The target was a transcriptional repressor from an Anaerolineales bacterium, possibly just one domain of it.

Target sequence: MNNKIPDLTHIRELGFRVTPQRRFILNALAKQDGHTTATDIYQIAQKEMPTLNQATIYRVLDFFCGLNLVTRSDIGGRVVYEFAPDTPHHHLICRHCEQVTVLDDAHFEDLAAHLLAEHGFKADFNHLAIYGVCAHCWDKSM

Starting minibinder: SRKAVARIMIVELRALHAQYRAQYDAAQKKGQTAEIKKLLTSLEDSMEGAEAEIEDEQMVLRQ

The two are predicted to dock like this:
């Protein structure tokens, strides 16, 4: 799986152009060991694409996050980005404390198979936000 | 609204594109050194990127 250019075909299939900036930033994310800041990308860009400014980097990263190609996390007050894994990520969001739990796609495999078998529907669970009440919040009713 | 945001972004992206174009025209007058050619290529890439972003926002307005 090494040395693949991350999924540029997916961008085109969604109807978007693969611009030099979009290609550059995806390649920069693919080279990093998972936790990349916008500053890291900017430092790389100064040698390879000198007109790429920080505002453009943020817009491209936001664009990728909106397509679920990149995930954004806050780790210790640092905003980090990473190329999304092959498996879609889903979120459980507590309506009371707003805690977010990441849920991998494996929990939906049986549901997807069921939808296909019973309804002829090829479900796309790409990114679900499931709102509810976490154990801490509902268990406090004691 | 999303359409209002798209209109604002198009205005800003057009201004950015014009800035890159002005830098390109100015650099083109300075000659053909390797450094200038590299800058011209980078500015062409930047203009292409802004054009694509404008197209993306224009699609929102047509929906």
């Amino acid at each position: 799986m090494n040395n693949k250019i991350p999924d540029l075909t997916h961008i085109r299939e969604l109807g978007f152009r693969v611009t030099p900036q979009r290609r550059f930033i995806l390649n920069a994310l693919a080279k990093q060991d998972g936790h990349t800041t916008a500053t890291d990308i900017y430092q790389i860009a100064q040698k390879e694409m000198p007109t790429l400014n920080q505002a453009t980097i943020y817009r491209v990263l936001d664009f990728f996050c909106g397509l679920n190609l990149v995930t954004r996390s806050d780790i210790g007050g640092r905003v980090v980005y990473e190329f999304a894994p092959d498996t879609p990520h889903h979120h459980l969001i507590c309506r009371h404390c707003e805690q977010v739990t990441v849920l991998d796609d494996a929990h939906f495999e049986d549901l997807a198979a069921h939808l296909l078998a019973e309804h002829g529907f090829k479900a796309d669970f790409n990114h679900l936000a499931i709102y509810g009440v976490c154990a801490h919040c509902w268990d406090k009713s004691m | 609204s999303r359409k209002a945001v798209a209109r604002i972004m198009i205005v800003e992206l057009r201004a950015l594109h014009a800035q890159y174009r002005a830098q390109y025209d100015a650099a083109q007058k300075k000659g053909q050194t390797a450094e200038i050619k590299k800058l011209l290529t980078s500015l062409e890439d930047s203009m292409e990127g802004a054009e694509a972003e404008i197209e993306d926002e224009q699609m929102v307005l047509r929906q």

Nothing was measured in a lab: every structure and every effect on binding here was predicted by a model.

Upon swapping the binder's serine 42 to tyrosine, the complex was predicted to form far less readily. Ser42, on the binder's second helix, had nestled against the target's Thr51 and hydrogen-bonded to it. With tyrosine, the model could not place the binder reliably. A large aromatic ring probably had no room so close to that target loop.

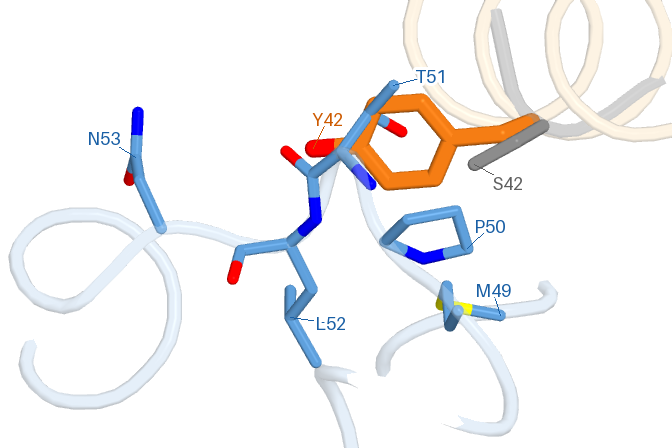
Serine 42 to tyrosine, overlaid on the earlier pose near target Met49 to Asn53, with the old side chain gray, the new one orange and target residues blue. Each close-up shows one of several predicted models, with close polar atoms joined by dashes; a bond that most other predictions lack is treated as absent in the text.

What the next swap, glycine 49 to asparagine, produced was tighter predicted binding. Glycine, with no side chain, had only grazed the target's Thr19 and Gln21. Asparagine rested against both and hydrogen-bonded to them, so an amide seemed well suited to this polar patch. Nearby, the binder's Ser46 gained a hydrogen bond to Gln21, while its Asp45 lost a backbone hydrogen bond to that residue and picked up contact with the target's Met49. This design became the running best.

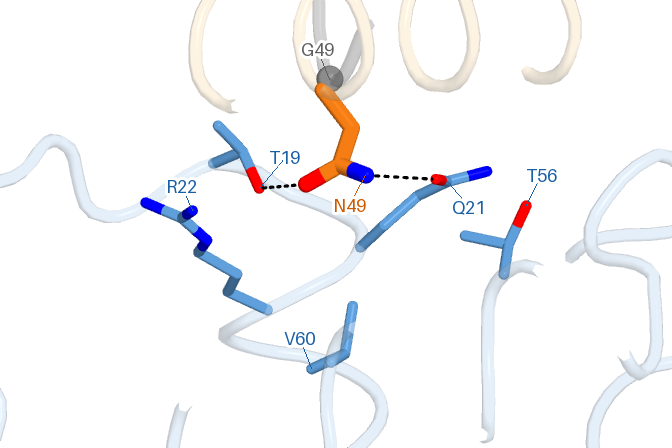
Glycine 49 to asparagine, with target Thr19, Gln21, Arg22, Thr56 and Val60.

With lysine 38 changed to glutamate, predicted affinity sank far below the running best. Lys38 had donated a hydrogen bond to the backbone of the target's Lys47. Glutamate, which cannot normally act as a donor, found no lasting partner. The binder's Ser42 also lost its contact with the target's Pro50 and its backbone-mediated hydrogen bonds with Thr51, suggesting that the lysine had helped pin down this end of the interface.

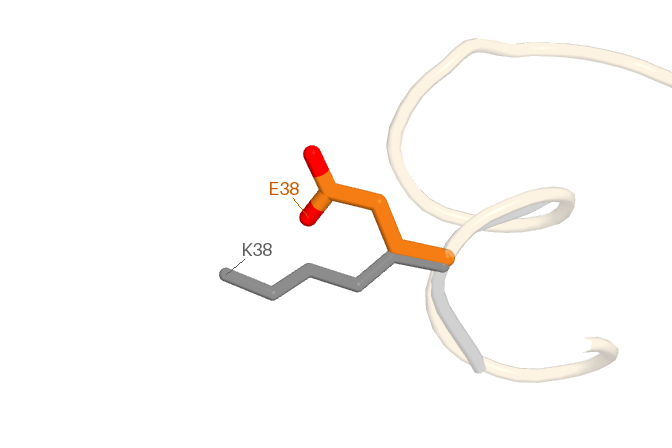
Lysine 38 to glutamate, with the old binder overlaid on the new pose and no target residue near enough to draw.

In the glutamate 48 to lysine variant, the modelled interaction was greatly weakened. Glu48 had leaned on the target's Pro20, and with lysine no dependable binding position emerged. The target's Arg17 lay nearby, so reversing the charge may have made this spot less welcoming, although Glu48 had shown no salt bridge.

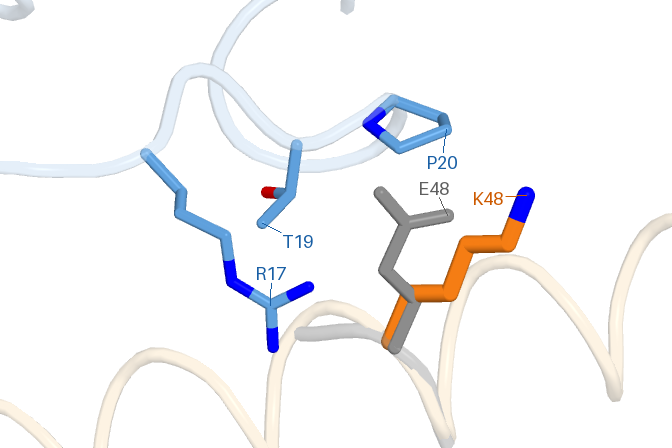
Glutamate 48 to lysine, overlaid on the earlier pose beside target Arg17, Thr19 and Pro20.

The model suggested that swapping glutamate 55 to aspartate left affinity higher than before. Both acids formed a salt bridge with the target's Arg17, while the binder's Glu51 lost its own bridge to that arginine. The shorter, less flexible aspartate may have held the charge pair more economically, but the contacts alone did not explain the gain. Asp55 joined Asn49 in the running best.

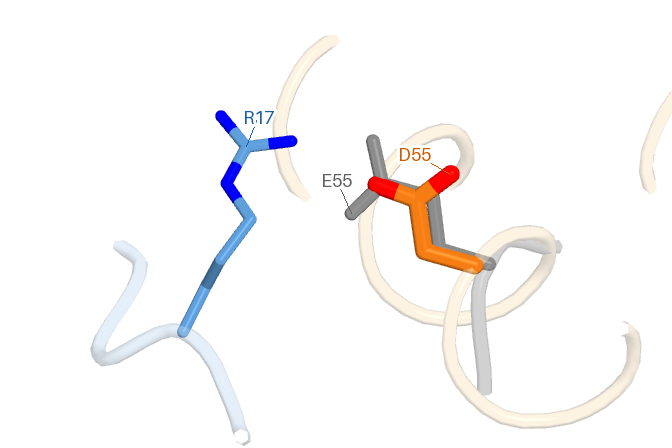
Glutamate 55 to aspartate, beside target Arg17.

Upon changing asparagine 49 to glutamine, the complex was expected to form more readily. In the running best, Asn49 had hydrogen-bonded to the target's Thr19 and lain against Gln21. Glutamine kept both interactions and made close contact with Thr19 as well. Its extra methylene probably let the same amide chemistry fill the site more fully. Gln49 was carried forward with Asp55.

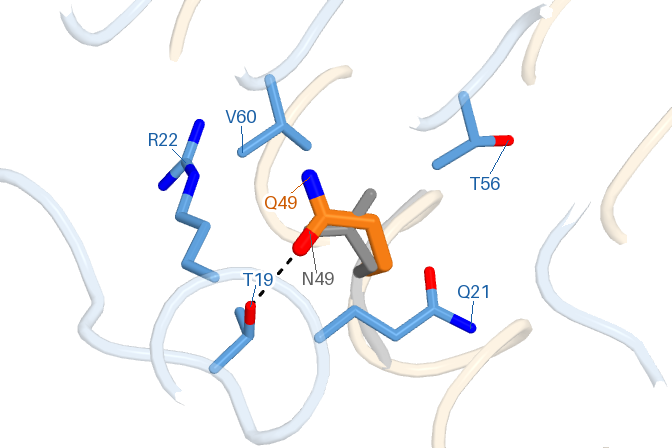
Asparagine 49 to glutamine, with target Thr19, Gln21, Arg22, Thr56 and Val60.

The following round swapped glutamate 51 to leucine, which produced much weaker predicted binding. Glu51 had been linked to the target's Arg17 by a backbone hydrogen bond, and the leucine variant could not be docked with any certainty. Leucine has the same backbone, so the trouble may have come from putting a bulky, greasy group beside a charged arginine.

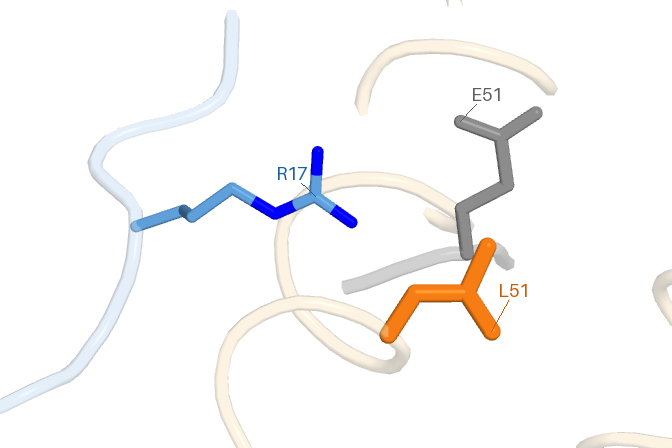
Glutamate 51 to leucine, overlaid on the earlier pose beside target Arg17.

The isoleucine 36 to threonine variant probably stayed level with the running best in predicted affinity. Neither side chain touched the target consistently, which would explain why a smaller, more polar residue made little difference. The swap was not kept.

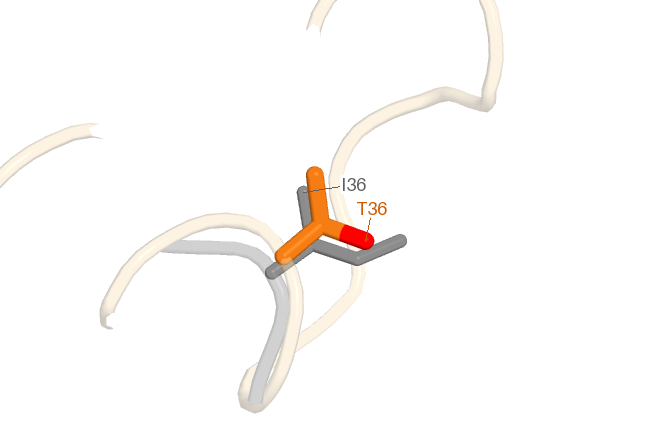
Isoleucine 36 to threonine, with no target residue close enough to show.

In the glutamate 48 to alanine variant, the computed interaction was sharply weakened. Alanine gave up the contact with the target's Pro20 and merely brushed Thr19. Since it added no positive charge, repulsion could not be the whole story at this position. Glutamate itself appeared to contribute something, perhaps through its reach, its charge or both.

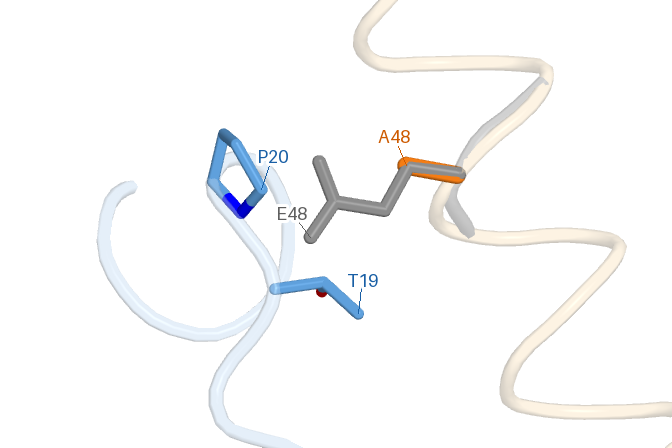
Glutamate 48 to alanine, with target Thr19 and Pro20.

According to the model, changing leucine 43 to isoleucine left affinity far lower than before. Leu43 had sat against the target's Thr51, and its isomer gave no trustworthy arrangement of the complex. The two are equally large and similarly hydrophobic, so shape was the likely cause. Isoleucine branches right next to the backbone, which can crowd a helix and shift the surface it presents.

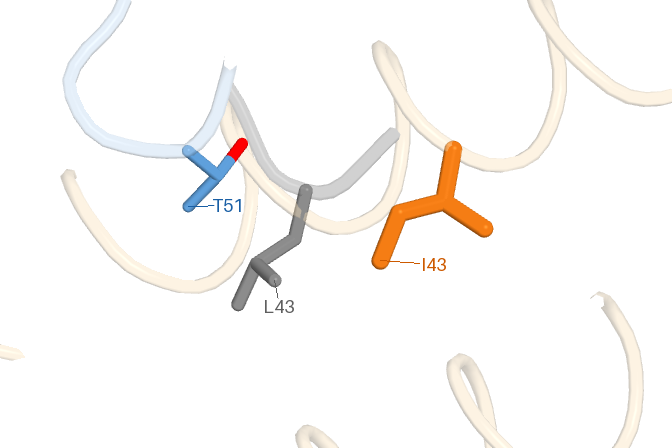
Leucine 43 to isoleucine, overlaid on the earlier pose beside target Thr51.

Upon swapping serine 46 to leucine, the complex was predicted to assemble much less readily. The small hydroxyl side chain of Ser46 had linked the target's Gln21 and Thr51 through hydrogen bonds. With leucine, the binder's placement became uncertain. Leucine could not offer those bonds, and it was probably too large for the gap.

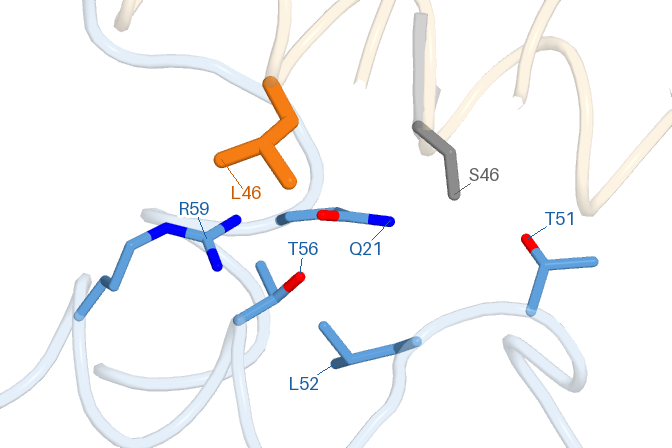
Serine 46 to leucine, overlaid on the earlier pose among target Gln21, Thr51, Leu52, Thr56 and Arg59.

What glutamate 48 to tyrosine produced was far weaker modelled binding. Tyrosine kept the contact with the target's Pro20 and spread onto Arg17 and Thr19. Elsewhere on the binder, Asp45 regained its backbone hydrogen bond to the target's Gln21 and Glu51 its salt bridge to Arg17, while Ser46 lost its bond to Gln21. Covering more surface did not compensate, perhaps because tyrosine, like lysine and alanine, lacked the negative charge.

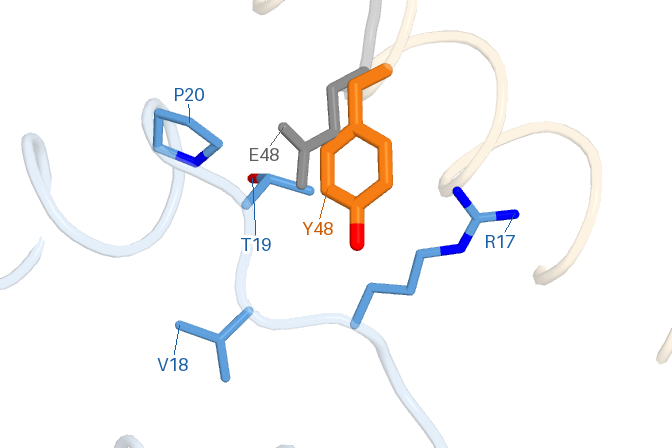
Glutamate 48 to tyrosine, with target Arg17, Val18, Thr19 and Pro20.

For the glutamate 53 to aspartate variant, expected affinity fell well below the running best. Glu53 had lain along the target's Arg59 and formed a salt bridge with it. With aspartate, the model found no convincing fit. The charge was unchanged, so length probably mattered: the same shortening that had helped at binder position 55 may have left this acid out of reach of its arginine.

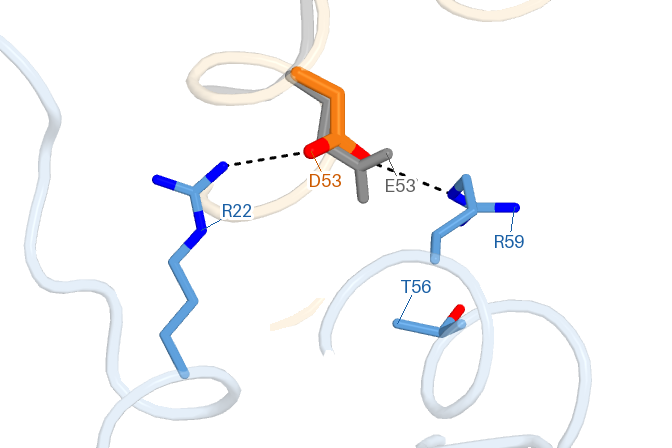
Glutamate 53 to aspartate, with target Arg22, Thr56 and Arg59.

In the glutamate 51 to glycine variant, the predicted interaction was essentially preserved. The backbone hydrogen bond to the target's Arg17 survived without any side chain. That suggested the earlier leucine had hurt through what it added, since glutamate itself seemed dispensable. The running best kept Glu51.

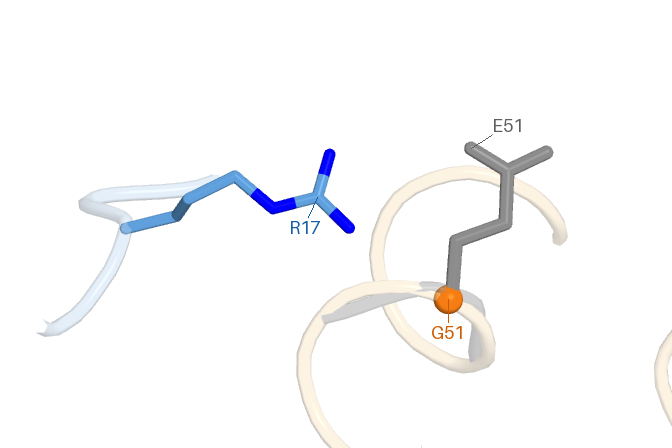
Glutamate 51 to glycine, beside target Arg17.

The model suggested that serine 46 to threonine left affinity much lower than before. Threonine retained a hydroxyl like the one serine had used to bond with the target's Gln21 and Thr51, yet the binder could no longer be positioned with confidence. Taken with the leucine result, this pointed to a site so tight that even an extra methyl group was too much.

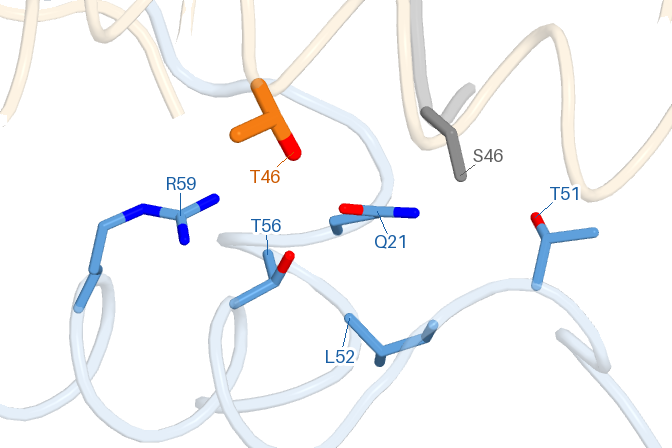
Serine 46 to threonine, overlaid on the earlier pose among target Gln21, Thr51, Leu52, Thr56 and Arg59.

Upon swapping leucine 13 to aspartate, on the binder's first helix, the complex was computed to form far less readily. Leucine had only skimmed the target's Arg59, whereas aspartate formed a salt bridge with it. However, the binder's Glu53 lost its close contact with that arginine, and Ser46 its hydrogen bond to the target's Gln21. Gains by the binder's Asp45, Glu48 and Glu51, with Gln21, Thr19 and Arg17 respectively, did not make up the difference. Aspartate may have competed with Glu53, or unsettled the helices where a hydrophobic residue had been.

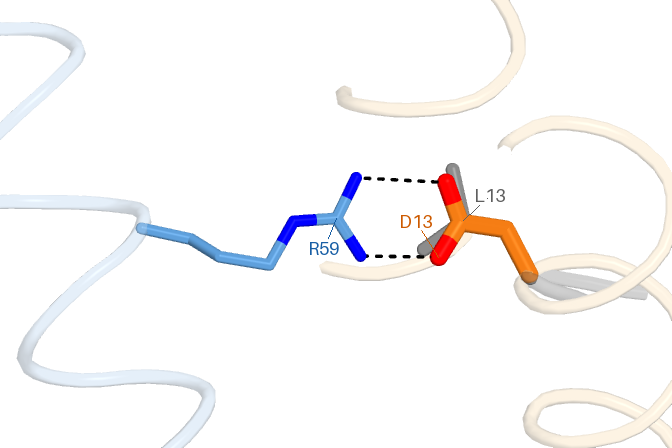
Leucine 13 to aspartate, beside target Arg59.

Changing glutamate 48 to histidine produced much weaker predicted binding. Where glutamate had rested on the target's Pro20, histidine left the model without a credible complex. Positive, small, aromatic and polar replacements had now all fared badly here. All removed the negative charge, making that a plausible common cause, though no contact confirmed it.

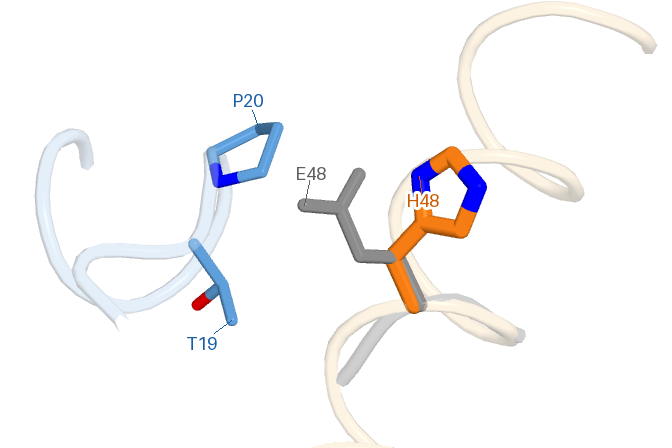
Glutamate 48 to histidine, overlaid on the earlier pose beside target Thr19 and Pro20.

The best design overall carried glycine 49 to glutamine, reached by way of asparagine, and glutamate 55 to aspartate. It was predicted to bind far better than the start, with a confidently modelled interface.

Final minibinder: SRKAVARIMIVELRALHAQYRAQYDAAQKKGQTAEIKKLLTSLEDSMEQAEAEIDDEQMVLRQ

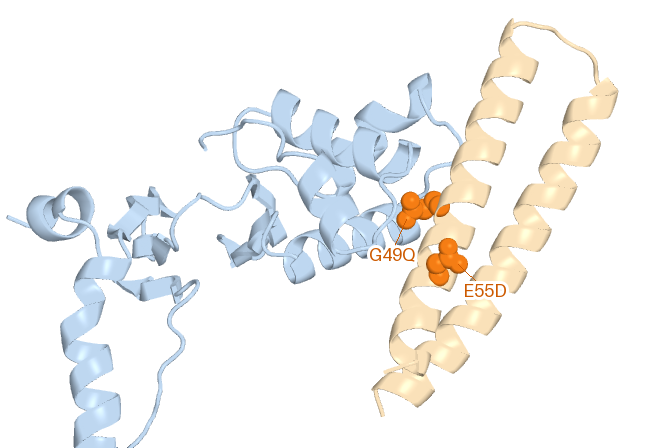
The final complex, with the target pale blue, the binder pale orange and the side chains that differ from the start as orange spheres.

For this target, the predictions favored a closely fitted, largely polar face on the binder's second helix. At one end, they favored Lys38 to bond with the backbone of the target's Lys47, a small Ser42 against the loop from Met49 to Thr51, and Leu43 against Thr51. In the middle, they favored Ser46 between the target's Gln21 and Thr51, Glu48 over Pro20, and an amide at binder position 49, preferably glutamine, to meet Thr19 and Gln21.

Farther along, they favored acids of the appropriate length for the target's arginines: Glu53 for Arg59 and the shorter Asp55 for Arg17. The binder's Asp56 also paired with the target's Arg22 and joined Met59 against Phe16, while Ala52 touched Arg17 and Asp45 touched Pro20 and Met49, though none of these was varied.

On the binder, the predictions argued against added bulk at 42 and 46, isoleucine at 43, leucine at 51, an acid at 38, aspartate at 13 or 53, and every replacement tried for Glu48. An extra contact or salt bridge was no guarantee of better predicted binding; the favored swaps filled an empty polar site or fine-tuned a side chain's length.